Editing a minibinder against a Streptomyces acyl carrier protein

The target is an acyl carrier protein from Streptomyces, with this sequence: MTNHPHGQSPVAEGDVVAHLGRLLAEMLELEPELIDPDLPLSAYGIDSMTSTRLTEVLERRYEVSLRPGLLFDRPSIAEVAQEVMALLAPAPGTAAG

The starting binder is a 91-residue minibinder: MSKKEAKEVKKIFAILKVLLKRYLKKEDRKSKRYKRIKKFLKFVENADPKDPEEIRELLVALRQLVNYSPFMRDLYDWAERKLGRFLEANN

The site lies mainly between Leu28 and Gly45 of the target, with its Arg74 alongside. From binder helix 1, Ile15, Val18 and Leu19 cover a hydrophobic patch formed by target Leu30, Leu34 and Tyr44, while binder Arg22 hydrogen-bonds to the backbone of target Leu28. From binder helix 4, Phe71 rests on target Ala43, and Asp74 meets target Pro40, Ser42 and Arg74. Further along that helix, Trp78 lies against target Asp36, Asp38 and Leu39, and Lys82 forms salt bridges with those aspartates.

All structures and binding outcomes here are computed, not measured in the lab. Each round makes one edit to the parent sequence, meaning the best design so far, and is judged against it.

Round 1 is Arg73Glu. One would expect this variant to bind about as tightly as the parent sequence. The position is on binder helix 4, but neither side chain keeps a steady contact with the target, which may be why even a charge reversal passes unnoticed. Arg73 stays.

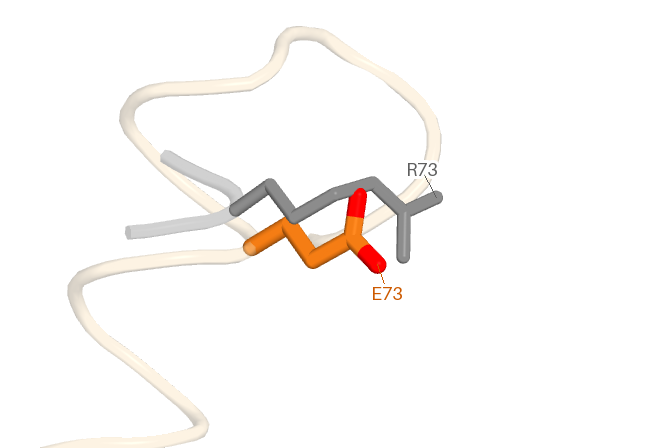
Arg73Glu, with the old side chain gray and the new one orange; target residues, blue in close-ups, are too distant to be drawn here. In every panel, a dashed line is a polar contact in that particular model; the text goes by what most predictions agree on, which may be fewer bonds.

In round 2, binding under Ile15Arg is predicted to be severely impaired. The isoleucine on helix 1 sits against target Leu34, whereas the arginine variant cannot be placed on the target with confidence. Its contacts are therefore unknown, though putting a long, charged side chain into a hydrophobic contact is a plausible cause. The edit is dropped.

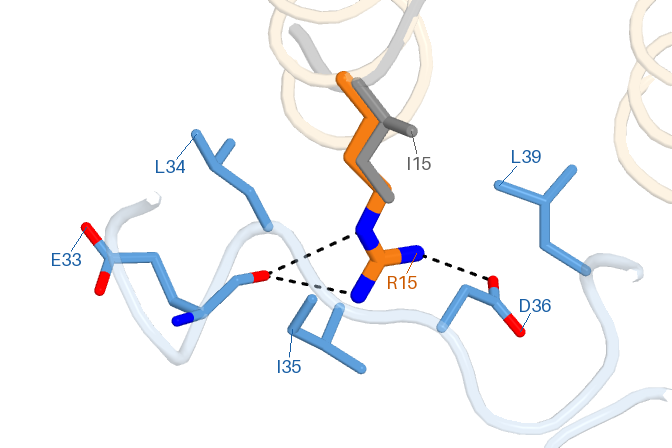
Ile15Arg, shown with target Glu33, Leu34, Ile35, Asp36 and Leu39.

Round 3 tries Pro70Ile: a probable improvement. The proline, on helix 4, has no lasting contact, while the isoleucine leans against target Arg74. An arginine offers a hydrocarbon stem as well as a charge, so a nonpolar neighbour can pack usefully beside it. Removing proline may also alter the local backbone. Ile70 joins the parent sequence.

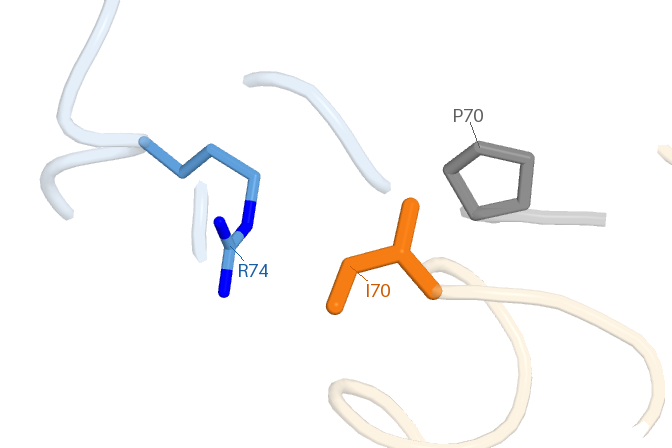
Pro70Ile, shown with target Arg74.

The prediction for round 4, Ile15Phe, is strongly unfavorable. In place of a complex with isoleucine against target Leu34, there is again no reliable arrangement to inspect. Phenylalanine is hydrophobic too, so the inference is that size and shape also matter here, and that a rigid ring may not fit where a compact, branched side chain does. Ile15 is retained.

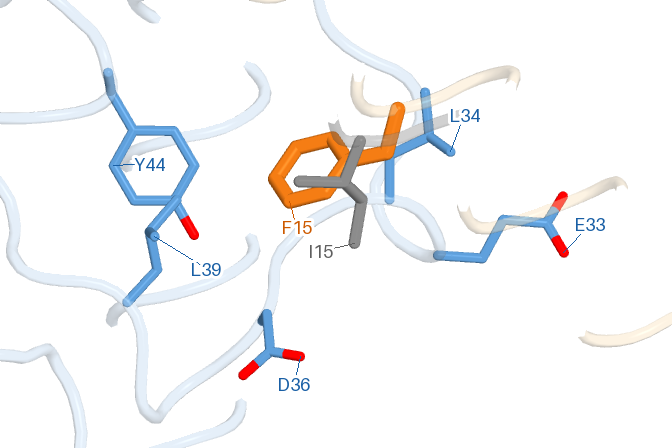
Ile15Phe, shown with target Glu33, Leu34, Asp36, Leu39 and Tyr44.

Round 5 is Leu19Phe, and the expectation is that it greatly weakens binding. The leucine on helix 1 contacts target Tyr44. The phenylalanine keeps that partner and reaches target Leu30 and Leu39 as well, so lost contacts do not explain the result. The ring may crowd the patch, since touching more residues need not mean fitting them better. Leu19 stays.

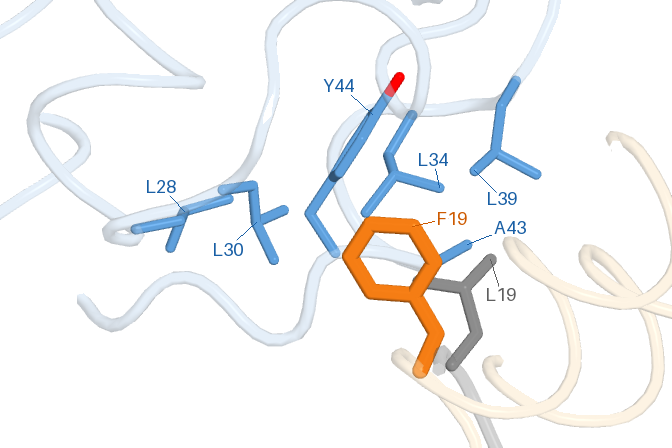
Leu19Phe, shown with target Leu28, Leu30, Leu34, Leu39, Ala43 and Tyr44.

Round 6 brings Leu75Tyr, which one would expect to bind more weakly than the parent sequence. On helix 4, the leucine only grazes target Leu39, and the tyrosine makes fuller contact with it. However, binder Phe71 leaves target Ala43, and binder Trp78 loses its hydrogen bond to target Asp36. The larger residue seems to gain its contact at its neighbours' expense, and it is not kept.

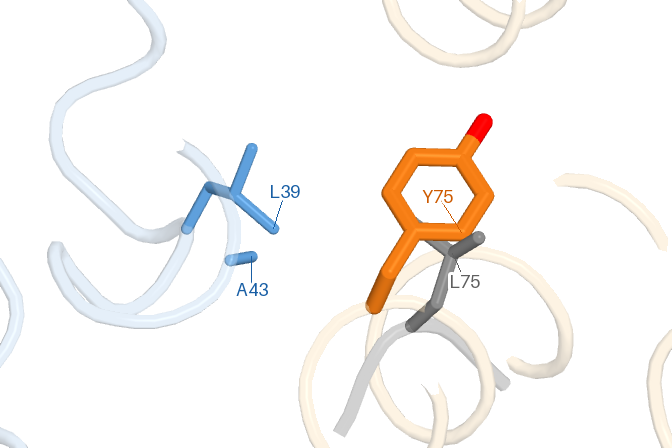
Leu75Tyr, shown with target Leu39 and Ala43.

In round 7, modelled binding under Asp74Ser is badly impaired. The binder's aspartate, on helix 4, rests against target Pro40 and forms a salt bridge with target Arg74. Serine merely brushes target Ser42 and Ala43. Though polar, it is shorter and uncharged, and it probably cannot make up for the lost ion pair and packing. The parent sequence is unchanged.

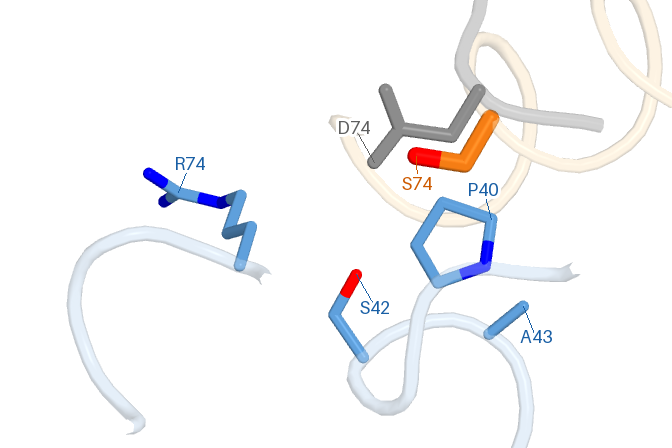
Asp74Ser, shown with target Pro40, Ser42, Ala43 and Arg74.

Round 8 tries Asp74Ala: a probable impairment, and a large one. Alanine settles against target Ala43 but gives up the aspartate's contacts with target Pro40 and Arg74. The hydrogen bond from binder Trp78 to target Asp36 also goes. Both small, neutral replacements fare poorly, suggesting that aspartate's charge, its reach or both are needed. Asp74 stays.

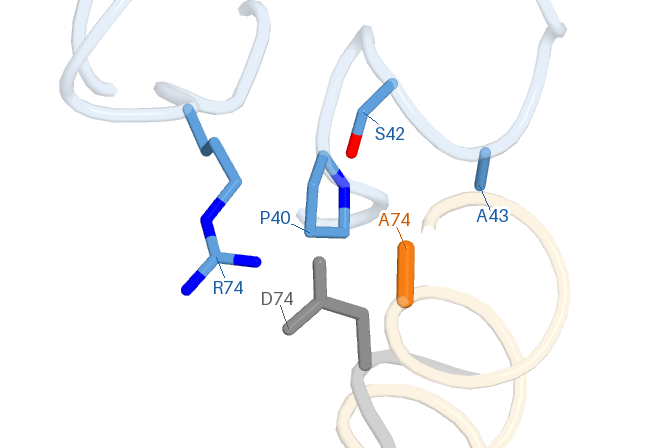
Asp74Ala, shown with target Pro40, Ser42, Ala43 and Arg74.

For round 9, Glu27Leu, the computed effect on binding is essentially null. The position lies in a binder loop, and neither the acidic residue nor the hydrophobic one engages the target. The change in chemistry presumably has nothing to act on at the interface, and it is not carried forward.

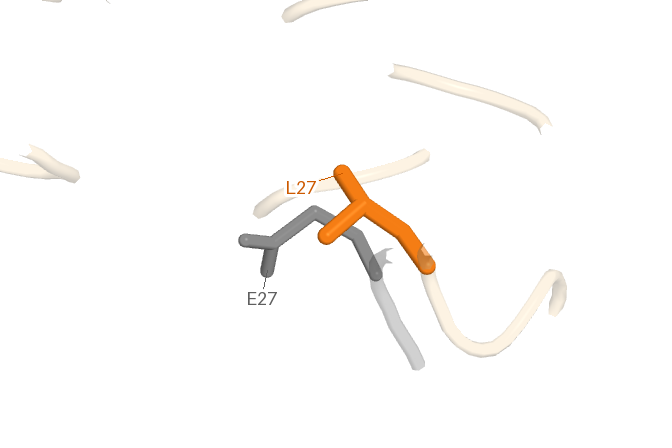
Glu27Leu, with no target residue near enough to draw.

Round 10 is Arg22His, which is expected to weaken binding sharply. From helix 1, the arginine hydrogen-bonds to the backbone of target Leu28 and lies along target Leu30. Histidine hardly reaches Leu28, probably because it is too short to do either job. Across the interface, binder Ile70 also parts from target Arg74, and binder Trp78 from target Asp38, hinting that Arg22 helps seat the whole binder. It is retained.

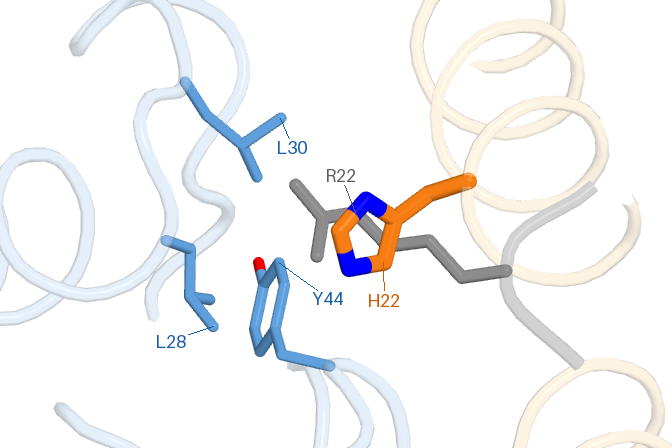
Arg22His, shown with target Leu28, Leu30 and Tyr44.

Round 11 is Lys82Leu. One would expect this variant to bind far more weakly than the parent sequence. The lysine on helix 4 forms salt bridges with target Asp36 and Asp38, whereas leucine makes only glancing contact with Asp36. This acidic stretch of target loop appears to need a positive partner, which a hydrocarbon side chain cannot supply. Lys82 stays.

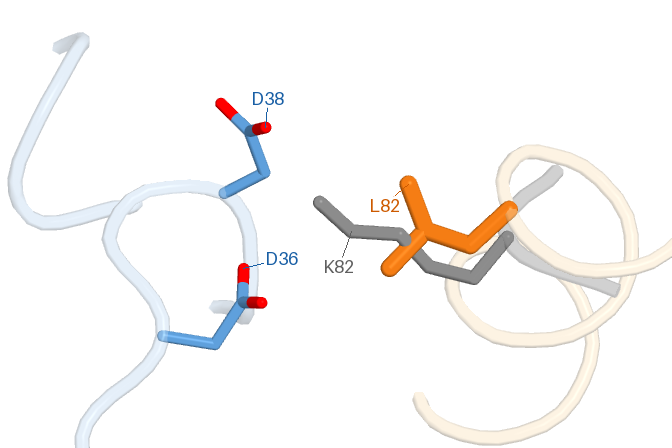
Lys82Leu, shown with target Asp36 and Asp38.

Round 12 repeats Arg73Glu, now on a parent sequence carrying Ile70, and predicted binding is roughly preserved. As before, neither residue has a persistent partner on the target. The isoleucine one helical turn away does not seem to have made this charge important, and the edit is set aside.

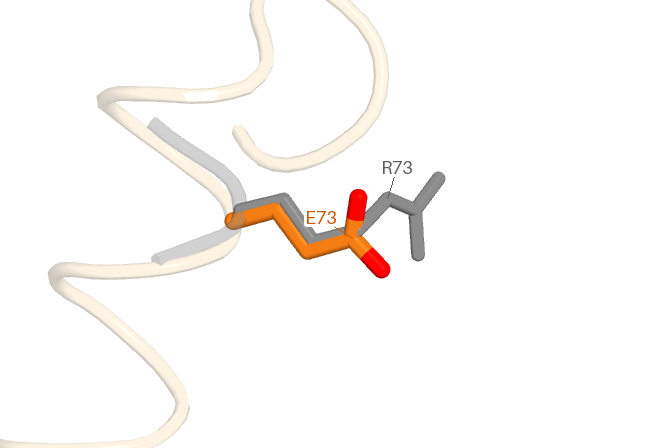
Arg73Glu, with no target residue close enough to appear.

Round 13 tries Phe71Arg: a probable improvement. The phenylalanine on helix 4 contacts target Ala43, and the arginine keeps that contact while extending to target Gly45. Elsewhere, binder Arg22 gains a hydrogen bond to the backbone of target Glu29. A long, flexible side chain may follow this surface better than a ring does, letting helix 1 settle too. Its charge could suit the generally acidic site, although it forms no salt bridge. Arg71 enters the parent sequence.

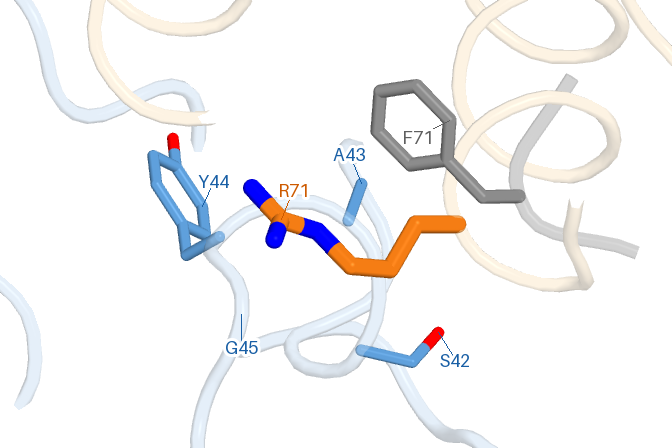
Phe71Arg, shown with target Ser42, Ala43, Tyr44 and Gly45.

The prediction for round 14, Val66Pro, is favorable. Neither residue, in the loop before helix 4, holds a contact with the target, so the effect looks indirect. Binder Leu75 now packs against target Leu39, while binder Arg71 leaves target Gly45 and binder Arg81 loses a hydrogen bond to the backbone of target Asp38. This mixed exchange does not clearly explain the gain. Proline restricts the backbone and may hold the loop in a shape that positions helix 4 well. Pro66 is carried forward.

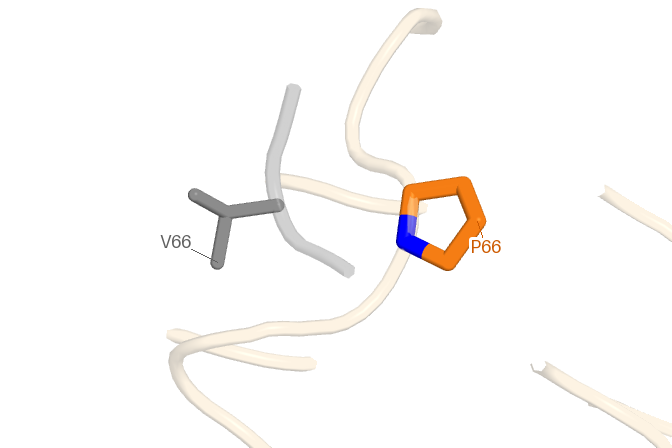
Val66Pro, with the old binder laid onto the new pose and no target residue near enough to draw.

Round 15 is Ala61Glu, and the expectation is that it leaves binding about unchanged. On helix 3, neither alanine nor glutamate has a stable contact with the target, so the added bulk and charge probably fall outside the interface. Ala61 stays.

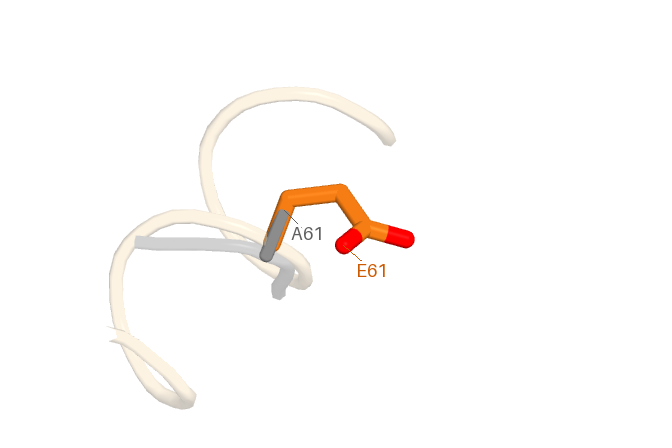
Ala61Glu, with no target residue within drawing distance.

Round 16 brings Lys11Arg, which one would expect to bind about as tightly as the parent sequence. The lysine on helix 1 hydrogen-bonds to the backbone of target Ile35 and touches target Asp36. Arginine bonds instead to the backbone of target Glu33, lies against both Glu33 and Asp36, and adds a salt bridge with the latter. Binder Glu8, however, now sits near target Asp36, and repulsion between them may cancel any benefit. Lys11 is retained.

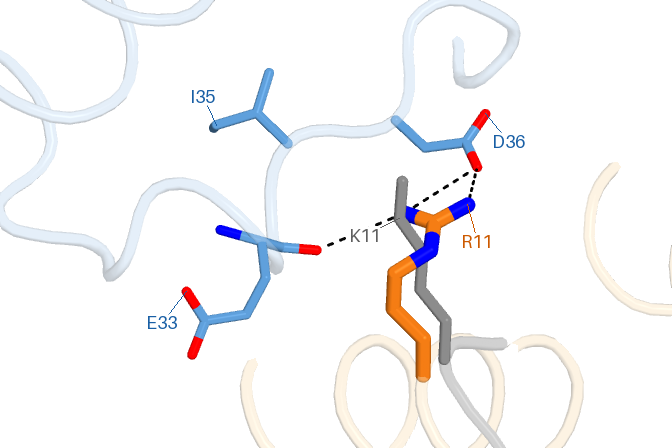
Lys11Arg, shown with target Glu33, Ile35 and Asp36.

In round 17, binding under Lys17Ala is predicted to be more or less preserved. Although helix 1 supplies much of the interface, neither residue at this position steadily meets the target. Successive side chains of a helix point in different directions, so the neighbour of a contact residue can contribute little. The edit is not adopted.

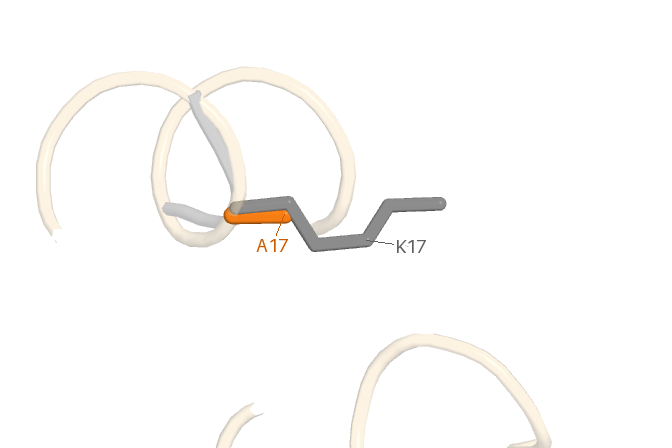
Lys17Ala, with no target residue close enough to show.

Round 18 tries Leu59Ile: probably a wash for predicted binding. The edit moves a branch point in a hydrophobic side chain on helix 3, and neither isomer engages the target. Any adjustment within the binder seems too small to matter at the interface. Leu59 stays.

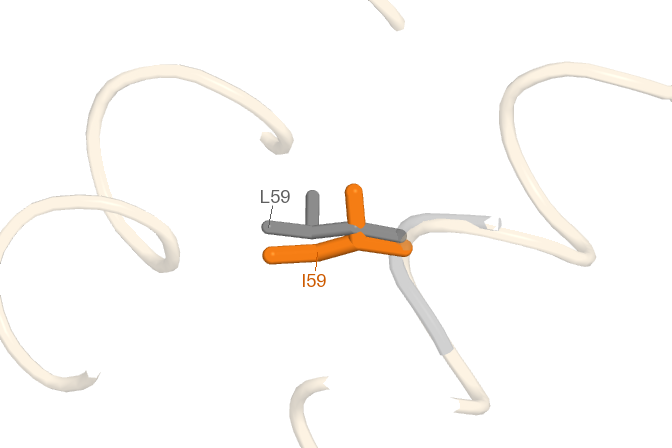
Leu59Ile, with no target residue near enough to appear.

For round 19, Leu19Glu, the computed effect is unfavorable. Glutamate lies against target Tyr44 as leucine does, but the contacts around it shift. Binder Arg22 trades its hydrogen bonds to the backbone of target Leu28 and Glu29 for the backbone of Tyr44. Binder Arg71 replaces binder Tyr23 in bonding to the backbone of target Ala43, and binder Ile15 picks up target Asp36. A carboxylate is probably costly to bury in this hydrophobic patch, and the rearrangement apparently does not repay that cost. The edit is dropped.

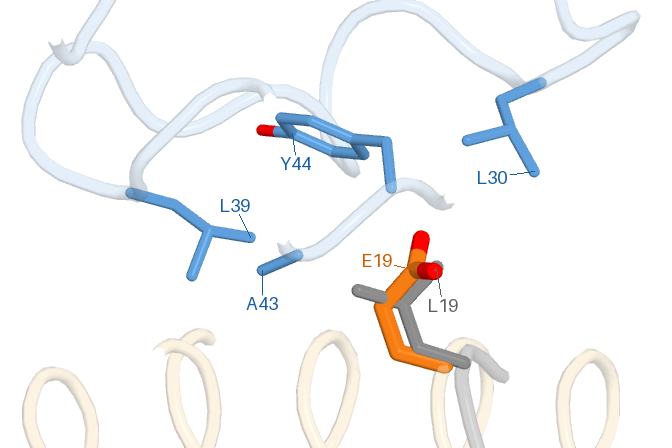
Leu19Glu, shown with target Leu30, Leu39, Ala43 and Tyr44.

The best design overall carries Val66Pro, Pro70Ile and Phe71Arg. It is predicted to bind far better than the starting binder, and its interface is modelled with confidence.

Its sequence is: MSKKEAKEVKKIFAILKVLLKRYLKKEDRKSKRYKRIKKFLKFVENADPKDPEEIRELLVALRQLPNYSIRMRDLYDWAERKLGRFLEANN

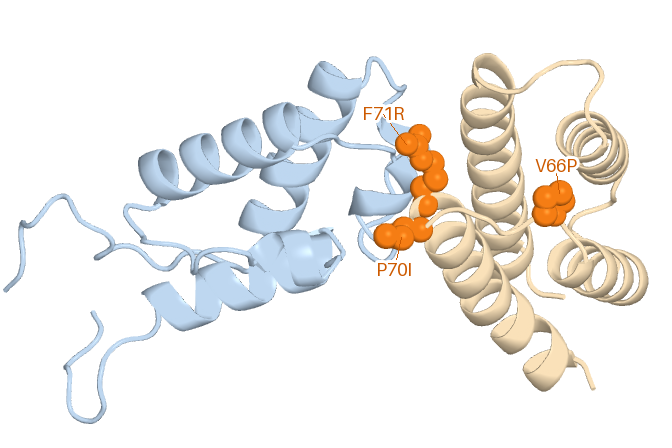
The whole final complex, with the target pale blue, the binder pale orange and the side chains from Val66Pro, Pro70Ile and Phe71Arg as orange spheres.

Against this target, the predictions favor a binder with closely fitted hydrophobic residues and charged ones around them. On binder helix 1, that means aliphatic side chains of moderate size, Ile15 against target Leu34 and Leu19 against target Tyr44, with the long Arg22 reaching the backbone of target Leu28 and Glu29. On helix 4, it means complementary charges, with binder Asp74 facing target Arg74 and binder Lys82 facing target Asp36 and Asp38. The predictions also prefer a nonpolar Ile70 beside target Arg74, a flexible Arg71 over target Ala43, and Pro66 in the binder's preceding loop.

Binder Val18, Tyr23 and Trp78 take part in the final interface, but no edit tests them, and position 11 accepts lysine or arginine. The edits at binder positions 17, 27, 59, 61 and 73 make little predicted difference, although Arg73 ends up near the like charge of target Arg74 and is untested in that final setting. What the predictions advise against in the binder is an aromatic ring at 15, 19 or 75, a charge at 15 or 19, a shorter side chain at 22, and a neutral replacement for either Asp74 or Lys82.